# Fitting a minibinder to a Knr4/Smi1-like domain

The site posed a problem of mixed chemistry. Acidic and basic side chains lay close together on its strands and loops, so a binder residue reaching for one charge could easily meet the other. Elsewhere, leucines and tyrosines offered nonpolar surface, interrupted by glutamate. The target was a Knr4/Smi1-like domain-containing protein from Bacillaceae, and the binder was a helical miniprotein of 93 residues. Every structure and binding effect described here was computed, and none was measured.

Target sequence: MLYEKFVKKAKQQDERNDFAELEDSTSKSLPEPVRKFYSYANPVDVELRMSDLTSIKLYSADSLPALQQEYRMPEEFFVVATREGDPIFIKNGKVYTAVHGAGEWEKELLFNSFNEFLENIIDQIKL

Starting binder: MKTEAELLQEVVLEEVKKLEEILKDIEKYGVREARKQMNKIRDFLVENKDKLDKKVIKEIARELLIIEDDLKPYLPGGKKPSKQEKDLKELLQ

The predicted pose of the binder on its target:
């Protein structure tokens, strides 16, 4: 339902947005709400234009470890997406963003859950 | 009296001027605003590619590709071409 709707909207916006199956070994390394979505649909080269003209990029499971290292995230944070280079990350089940390139992380709460993040994309995707 | 192509050209060139203003004072506006403006221009070029002068399209697409490269240090993932970068390269053909 939610995941299927998300995948359909992403592909409707651009057929180059692709999703693949996730290998069992890779799924165990993901935090619970992210693992559930990725087990349904592992993003491959997914970039989504939003109604505010920003683009949100989703990363394949294989790319996520490098993404954590690139942002030098504390271990309690998990970057799952980027918005024009700013990280979108999960802490304690909630979704945050921060300004990229600052020395410290000034977090902004965006959503109270990963599913709310997915719902917002569905609602705001530019078609 | 202006043709549709001339009117569309005036619109896109005004948007390019706005991008140039943002880039001149990037500290004030931020990389995100520059990228939003680039996204707007790119979408306009793609949507109107059959109505705009091809020379104008190629000129703007080349400029946007240069700016993309200048802004890449602010993006994770290095050299992987974006969907937007692929669209610009297609307009050059």
């Amino acid at each position: 339902m939610l995941y299927e709707k998300f995948v359909k909207k992403a592909k409707q916006q651009d057929e180059r947005n692709d999703f693949a199956e996730l290998e069992d070994s890779t799924s165990k390394s993901l935090p619970e709400p992210v693992r559930k979505f990725y087990s349904y649909a592992n993003p491959v080269d997914v970039e989504l234009r939003m109604s505010d003209l920003t683009s949100i990029k989703l990363y394949s499971a294989d790319s996520l470890p490098a993404l954590q290292q690139e942002y030098r995230m504390p271990e309690e944070f998990f970057v799952v997406a980027t918005r024009e280079g700013d990280p979108i990350f999960i802490k304690n089940g909630k979704v945050y963003t921060a300004v990229h390139g600052a020395g410290e992380w000034e977090k902004e709460l965006l959503f109270n859950s990963f599913n709310e993040f997915l719902e917002n994309i569905i609602d705001q995707i530019k078609l | 009296m202006k043709t549709e192509a001339e009117l569309l050209q005036e619109v896109v060139l005004e948007e390019v001027k706005k991008l140039e203003e943002i880039l001149k004072d990037i500290e004030k506006y931020g990389v995100r605003e520059a990228r939003k403006q680039m996204n707007k221009i790119r979408d306009f070029l793609v949507e109107n590619k059959d109505k705009l002068d091809k020379k104008v399209i190629k000129e703007i697409a080349r400029e946007l590709l240069i700016i993309e490269d200048d802004l890449k240090p602010y993006l994770p993932g290095g050299k992987k071409p974006s969907k937007q970068e692929k669209d610009l390269k297609e307009l050059l053909q």

In the starting model, the binder's helix 2 lay along target L53, T54 and E84. The loop after its helix 3 met the target helix bearing L67, E70 and Y71, while its helix 4 faced target D14, R16, D45 and E47. Each variant was built on and compared with the baseline, the best design up to that point.

## 1. R35Y/D43G/E47M

All three changes fell in helix 2. Binder R35 had formed a salt bridge with target E84, and D43 had paired with target R49 and K126. The binder's own E47 had only grazed target K126.

The takeaway was a large predicted loss of binding. No reliable bound structure emerged. Removing charge partners while putting a flexible glycine into a helix was a plausible cause, but the changes could not be judged separately.

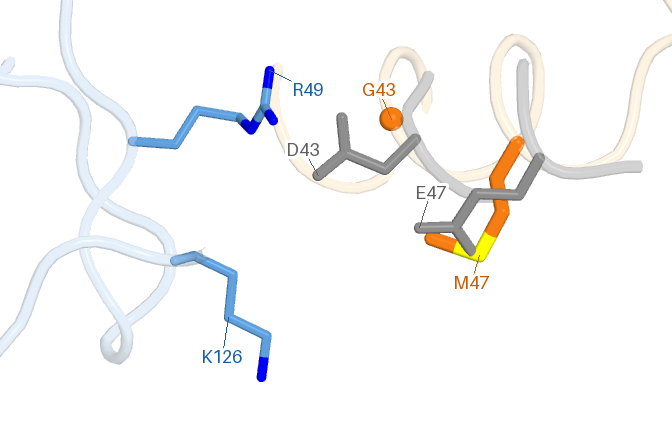
D43G and E47M near target R49 and K126, with old side chains in gray, new ones in orange and target residues in blue. In every panel, a dashed line is a polar contact in that particular model; the text counts only contacts that most of the models share.

## 2. Y74F

Binder Y74, in helix 3, had made only glancing contact with target G85 and H100. The change removed its hydroxyl.

Y74F left an equally good binder in the prediction. The phenylalanine still brushed target G85, suggesting that the hydroxyl had contributed little. The starting design remained the baseline.

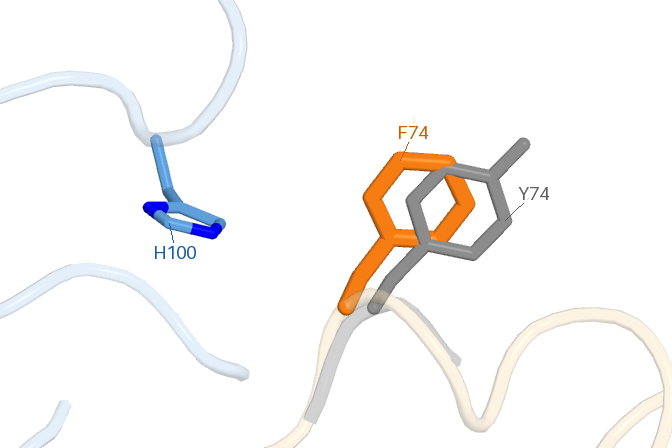
Y74F beside target H100.

## 3. P76L

Binder P76, in the loop after helix 3, had rested against target L67, E70, Y71, T82 and G85.

The computed verdict on P76L was weaker binding, and it was dropped. Leucine kept target E70 and Y71, reached H100 and made a backbone hydrogen bond to Y71, but lost L67, T82 and G85. Proline's compact ring and restricted backbone probably seated the loop in a way that a longer nonpolar side chain could not.

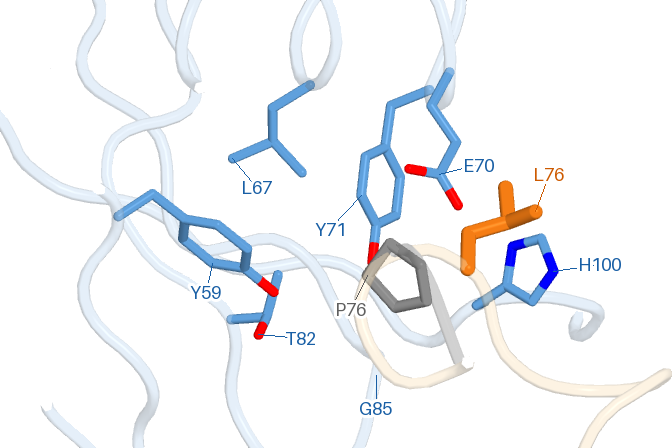
P76L among target L67, E70, Y71, T82, G85 and H100.

## 4. K40F

Binder K40, in helix 2, had lain against target L53.

K40F was expected to leave binding as it was. Phenylalanine covered the same leucine, apparently doing no more than the hydrocarbon part of lysine had done. The change was not kept.

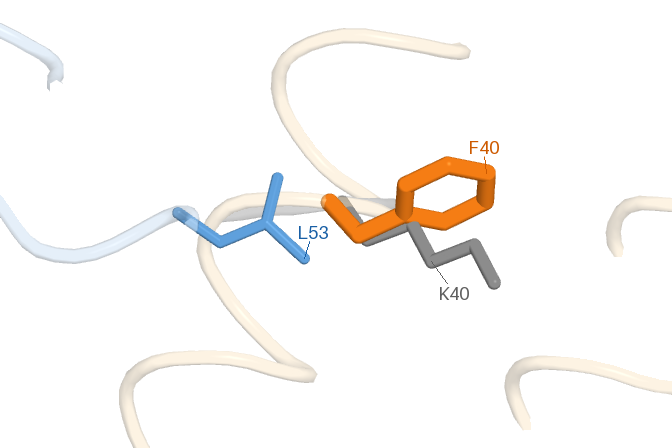
K40F next to target L53.

## 5. K83N

Binder K83, in helix 4, had touched target D14, R16 and E47, with a salt bridge to D14 and backbone hydrogen bonding with E47.

Here the takeaway was improved predicted binding, and K83N entered the baseline. Asparagine stayed against target R16 and E47 and kept a backbone hydrogen bond to E47. The D14 bridge disappeared, while binder K80 gained one with target D45. That new pairing may have helped, but binder N39 and P76 also lost some packing, so the contacts did not clearly explain the gain.

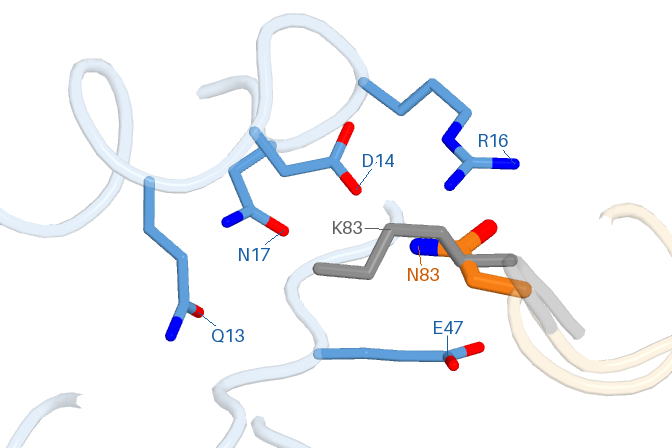
K83N near target D14, R16, N17 and E47.

## 6. D43E

In the new baseline, binder D43 in helix 2 had a salt bridge with target K126 alone.

D43E left the binder about as good as before in the calculation. The longer glutamate reached target R49 as well as K126. Exposed salt bridges compete with water, which may be why the added pairing brought no evident benefit. The baseline kept aspartate.

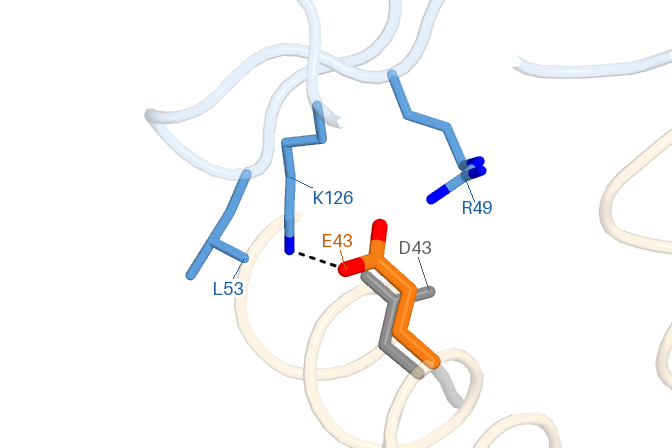
D43E with target R49, L53 and K126.

## 7. N39Q/P76N/N83K

Binder N39, in helix 2, had hydrogen-bonded to target E84 and the backbone of L53. Binder P76 had sat against target E70, Y71 and G85, and N83 against target R16 and E47.

The predicted verdict was much worse binding, and the set was discarded. The complex could not be modelled with confidence. Every main contact region had been altered at once, so no single change could be blamed.

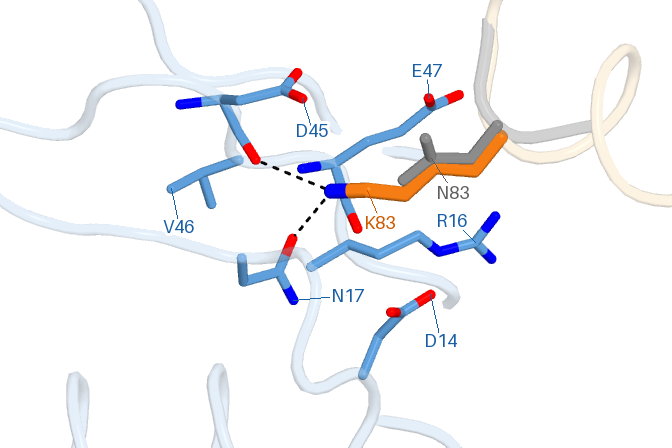
N83K near target D14, R16, D45 and E47.

## 8. N39A

This change removed only the amide of binder N39, which had linked helix 2 to target E84 and the L53 backbone.

N39A was expected to weaken binding and was not kept. Alanine barely reached target L53 and made neither hydrogen bond. Binder R32 gained packing on target E84, but this apparently did not replace the amide's polar contacts.

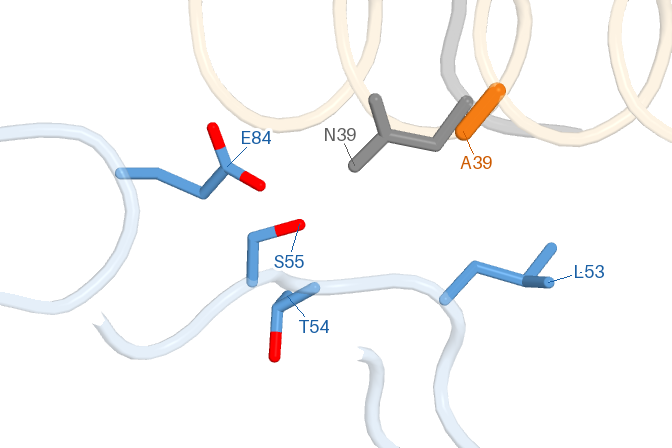
N39A facing target L53, T54, S55 and E84.

## 9. R35Y/G77A/K80F

Binder R35 in helix 2 had paired with target E84. In the binder's loop, the G77 backbone had hydrogen-bonded to target E70, and K80 had paired with target D45.

The takeaway from the model was sharply poorer binding, so the baseline stood. Y35 still lay against target E84, A77 met Y71 and F80 met Y59, but the former polar links were gone. Trading them for nonpolar contact may have been costly, although the share of each change was unknown.

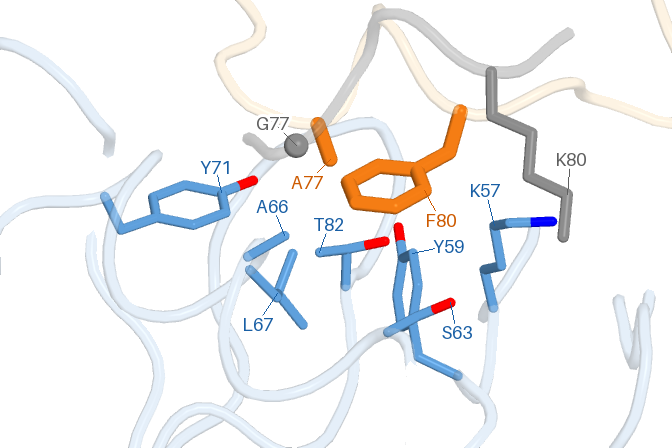
K80F and G77A near target Y59, L67 and Y71, with the old binder laid onto the new pose.

## 10. N83V

Binder N83 had packed against target R16 and E47, with a backbone hydrogen bond to E47.

N83V left a far weaker binder by prediction and was set aside. Valine kept the E47 contacts but lost R16. The salt bridge to target D45 also passed from binder K80 to K86. A branched, nonpolar side chain probably suited this charged patch poorly, and valine is also unfavorable in helices.

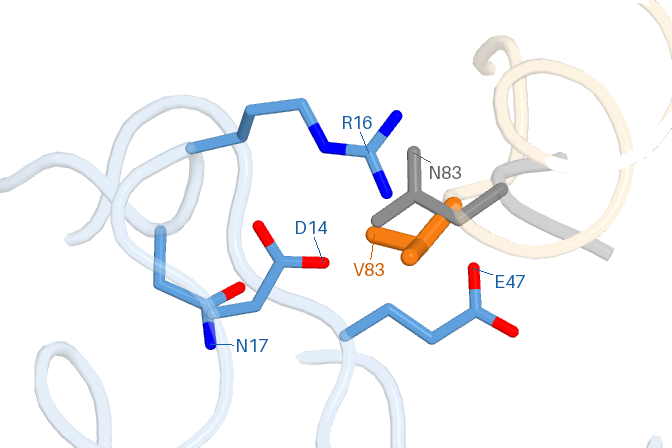
N83V near target D14, R16, N17 and E47.

## 11. N39S

Serine put a shorter polar group in place of binder N39, the hydrogen-bond partner of target E84 and the L53 backbone.

The modelled verdict was weaker binding, and asparagine stayed. Like alanine, serine only skimmed target L53 and formed neither bond. Polarity alone seemed insufficient without the reach of the amide.

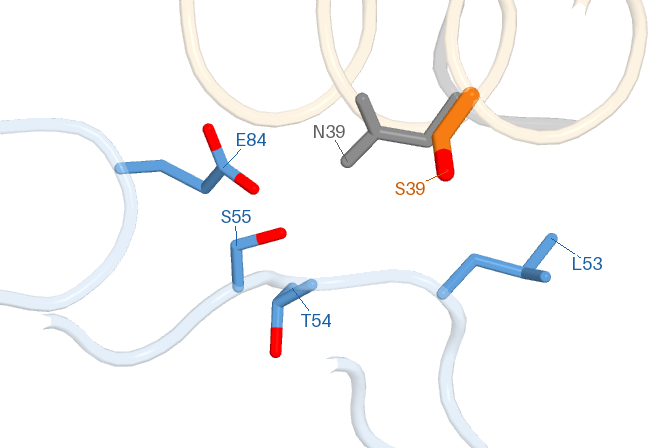
N39S facing target L53, T54, S55 and E84.

## 12. G77F

Binder G77, in the loop, had offered only a backbone hydrogen bond to target E70.

G77F was expected to improve binding and joined K83N in the baseline. The ring settled against target Y59, A66 and L67, and binder P76 regained L67 while losing G85. Covering this largely nonpolar patch probably outweighed the loss of the backbone bond.

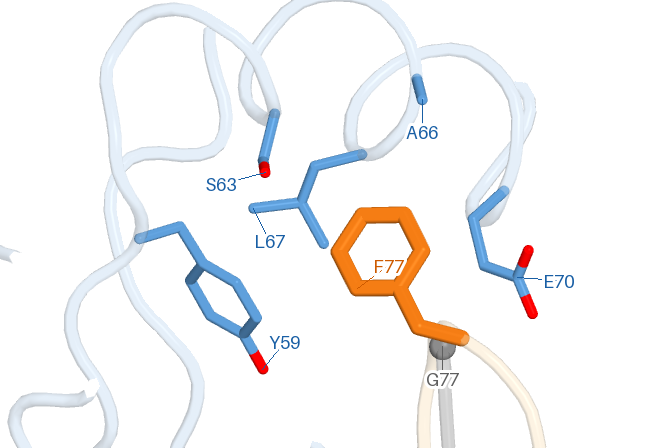
G77F among target Y59, S63, A66, L67 and E70.

## 13. L75P

Binder L75, just before P76 in the loop, had only lightly touched target E70, E84 and G85.

The takeaway for L75P was a predicted decline in binding, and it was not adopted. The new proline packed against target E70 and H100, but binder P76 lost L67, E70 and Y71. Consecutive prolines likely forced a loop shape that pulled P76 from its seat.

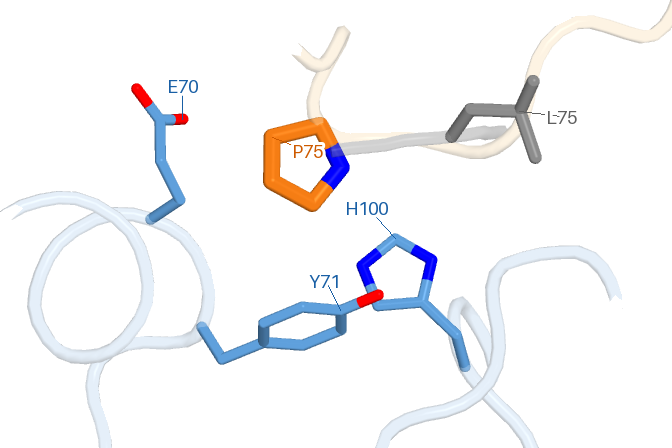
L75P near target E70, Y71 and H100, with the old binder laid onto the new pose.

## 14. D43E/S82N/N83R

Binder D43 had paired with target K126. Binder S82, in the loop before helix 4, had grazed target E47, and N83 had rested on target R16 and E47.

Together the changes left a stronger predicted binder, and all were carried forward. E43 bridged target R49 and K126, while N82 had no stable contact. R83 formed salt bridges with target D14 and D45 and hydrogen-bonded to N17 and the backbones of D45 and E47. It also packed on E47 and R16, despite sharing the latter's charge. Elsewhere, binder F77 gained contact with target E70 and Q84 bonded to target E47, while K80 lost its bridge to target D45.

Arginine's long reach and broad hydrogen-bonding head offered a plausible explanation, especially as D43E alone had been neutral earlier. Still, N83R was never tested by itself.

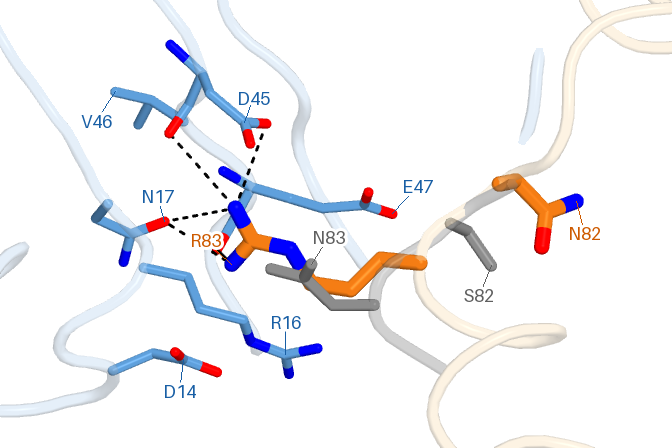
N83R and S82N near target D14, R16, N17, D45 and E47.

## 15. F77Y

This change added a hydroxyl to binder F77, which had packed against target Y59, A66, L67 and E70 and made a backbone hydrogen bond to E70.

The computed verdict was a steep loss of binding, so phenylalanine stayed. Tyrosine lay against target E70 and Y71, away from Y59, A66 and L67, and binder P76 lost L67 and E70. The patch may have lacked room or a partner for the hydroxyl, displacing the ring and the loop with it.

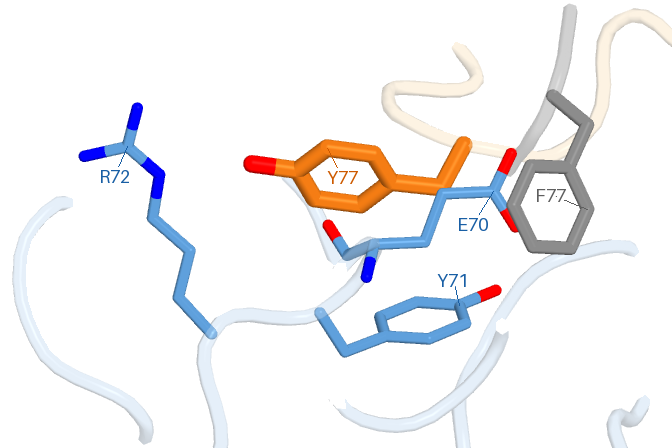
F77Y near target E70, Y71 and R72, with the old binder laid onto the new pose.

## 16. P76K

Binder P76 had been seated on target L67, E70 and Y71.

P76K was expected to weaken binding greatly and was dropped. Lysine kept only target Y71 and formed no salt bridge with E70, while binder F77 lost target A66. As with leucine, giving up proline's shape probably unsettled the loop, and a charge beside nonpolar surface may have added to the cost.

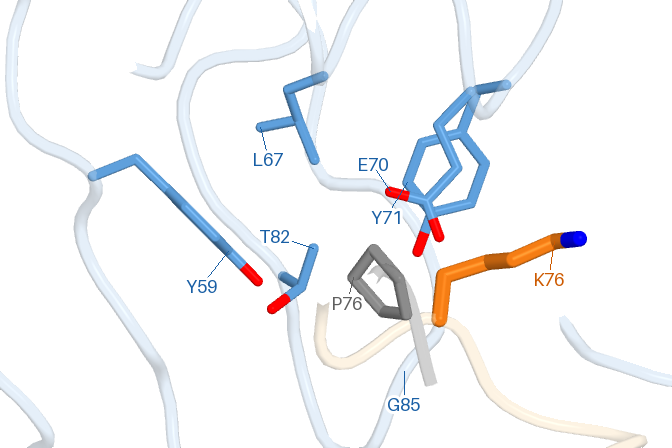
P76K among target Y59, L67, E70 and Y71.

## 17. R83F

Binder R83 had tied helix 4 to target D14, N17, D45 and E47 through salt bridges and hydrogen bonds, and had packed against R16.

The takeaway for R83F was a severe drop in predicted binding, and arginine was retained. No trustworthy pose was found. A phenyl ring can supply neither charge nor comparable hydrogen bonds, so this result, like the valine one, suggested that the position needed a polar side chain.

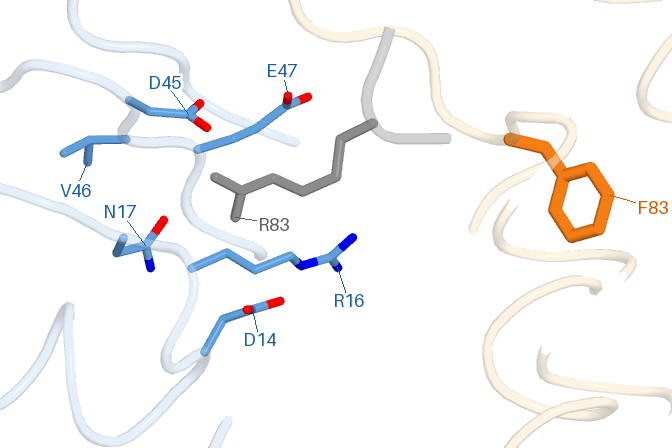
R83F near target D14, R16, N17, D45 and E47, with the variant laid onto the earlier design's pose.

## 18. F77G

This change restored the starting glycine in place of binder F77, whose ring had covered target Y59, A66, L67 and E70.

F77G left a much weaker binder in the prediction and was not kept. Only the backbone hydrogen bond to target E70 survived at this position. The reversal supported the inference that the ring's packing was what made F77 valuable.

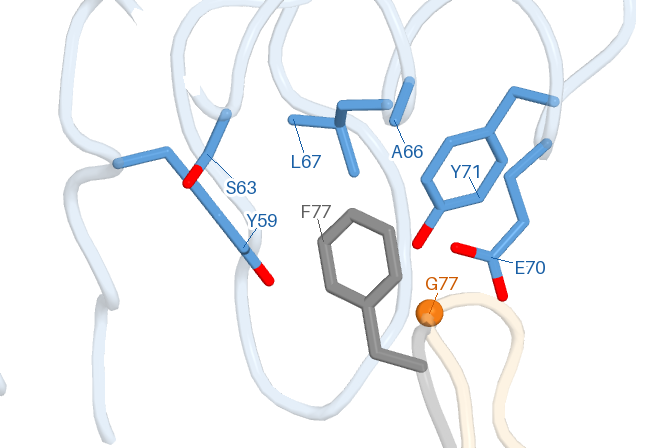
F77G among target Y59, A66, L67, E70 and Y71.

## What the target wanted

The best design was variant 14, which differed from the start by D43E/G77F/S82N/K83R. It was predicted to bind far better than the starting binder, with a confidently modelled interface.

Final binder: MKTEAELLQEVVLEEVKKLEEILKDIEKYGVREARKQMNKIREFLVENKDKLDKKVIKEIARELLIIEDDLKPYLPFGKKPNRQEKDLKELLQ

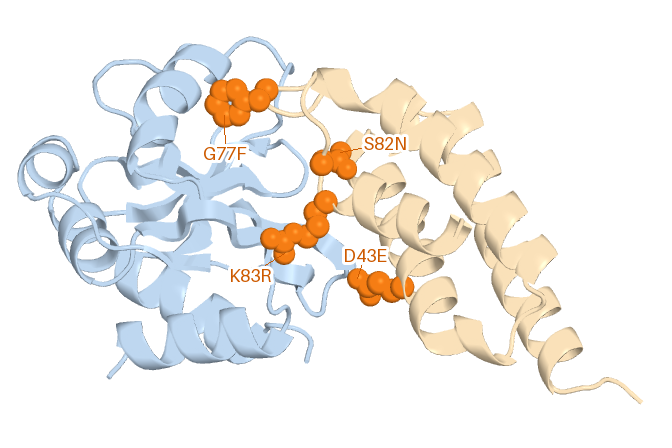
The final complex, with the target in pale blue, the binder in pale orange and side chains that differ from the start as orange spheres.

In the binder's loop, the predictions favored proline at 76 against target L67, E70 and Y71, followed by phenylalanine at 77 on target Y59, A66 and L67. They disfavored leucine or lysine at 76, tyrosine or glycine at 77, and another proline at 75.

At binder position 83, they favored a polar side chain for the patch around target D14, N17, D45 and E47. Asparagine outperformed lysine, and the best design carried arginine, introduced alongside other changes. Valine and phenylalanine both fared very poorly.

Along helix 2, they favored asparagine at 39, where alanine and serine fell short of bonding to target E84 and the L53 backbone. The best design also kept R35 opposite target E84 and an acid at 43 opposite target R49 and K126, although these charges were only ever removed in combination with other changes. Either acid served at 43, and phenylalanine was tolerated without gain at 40 and 74. Overall, the predictions favored closely fitted nonpolar rings on the target's helical patch and hydrogen-bonding side chains on its charged strands and loops.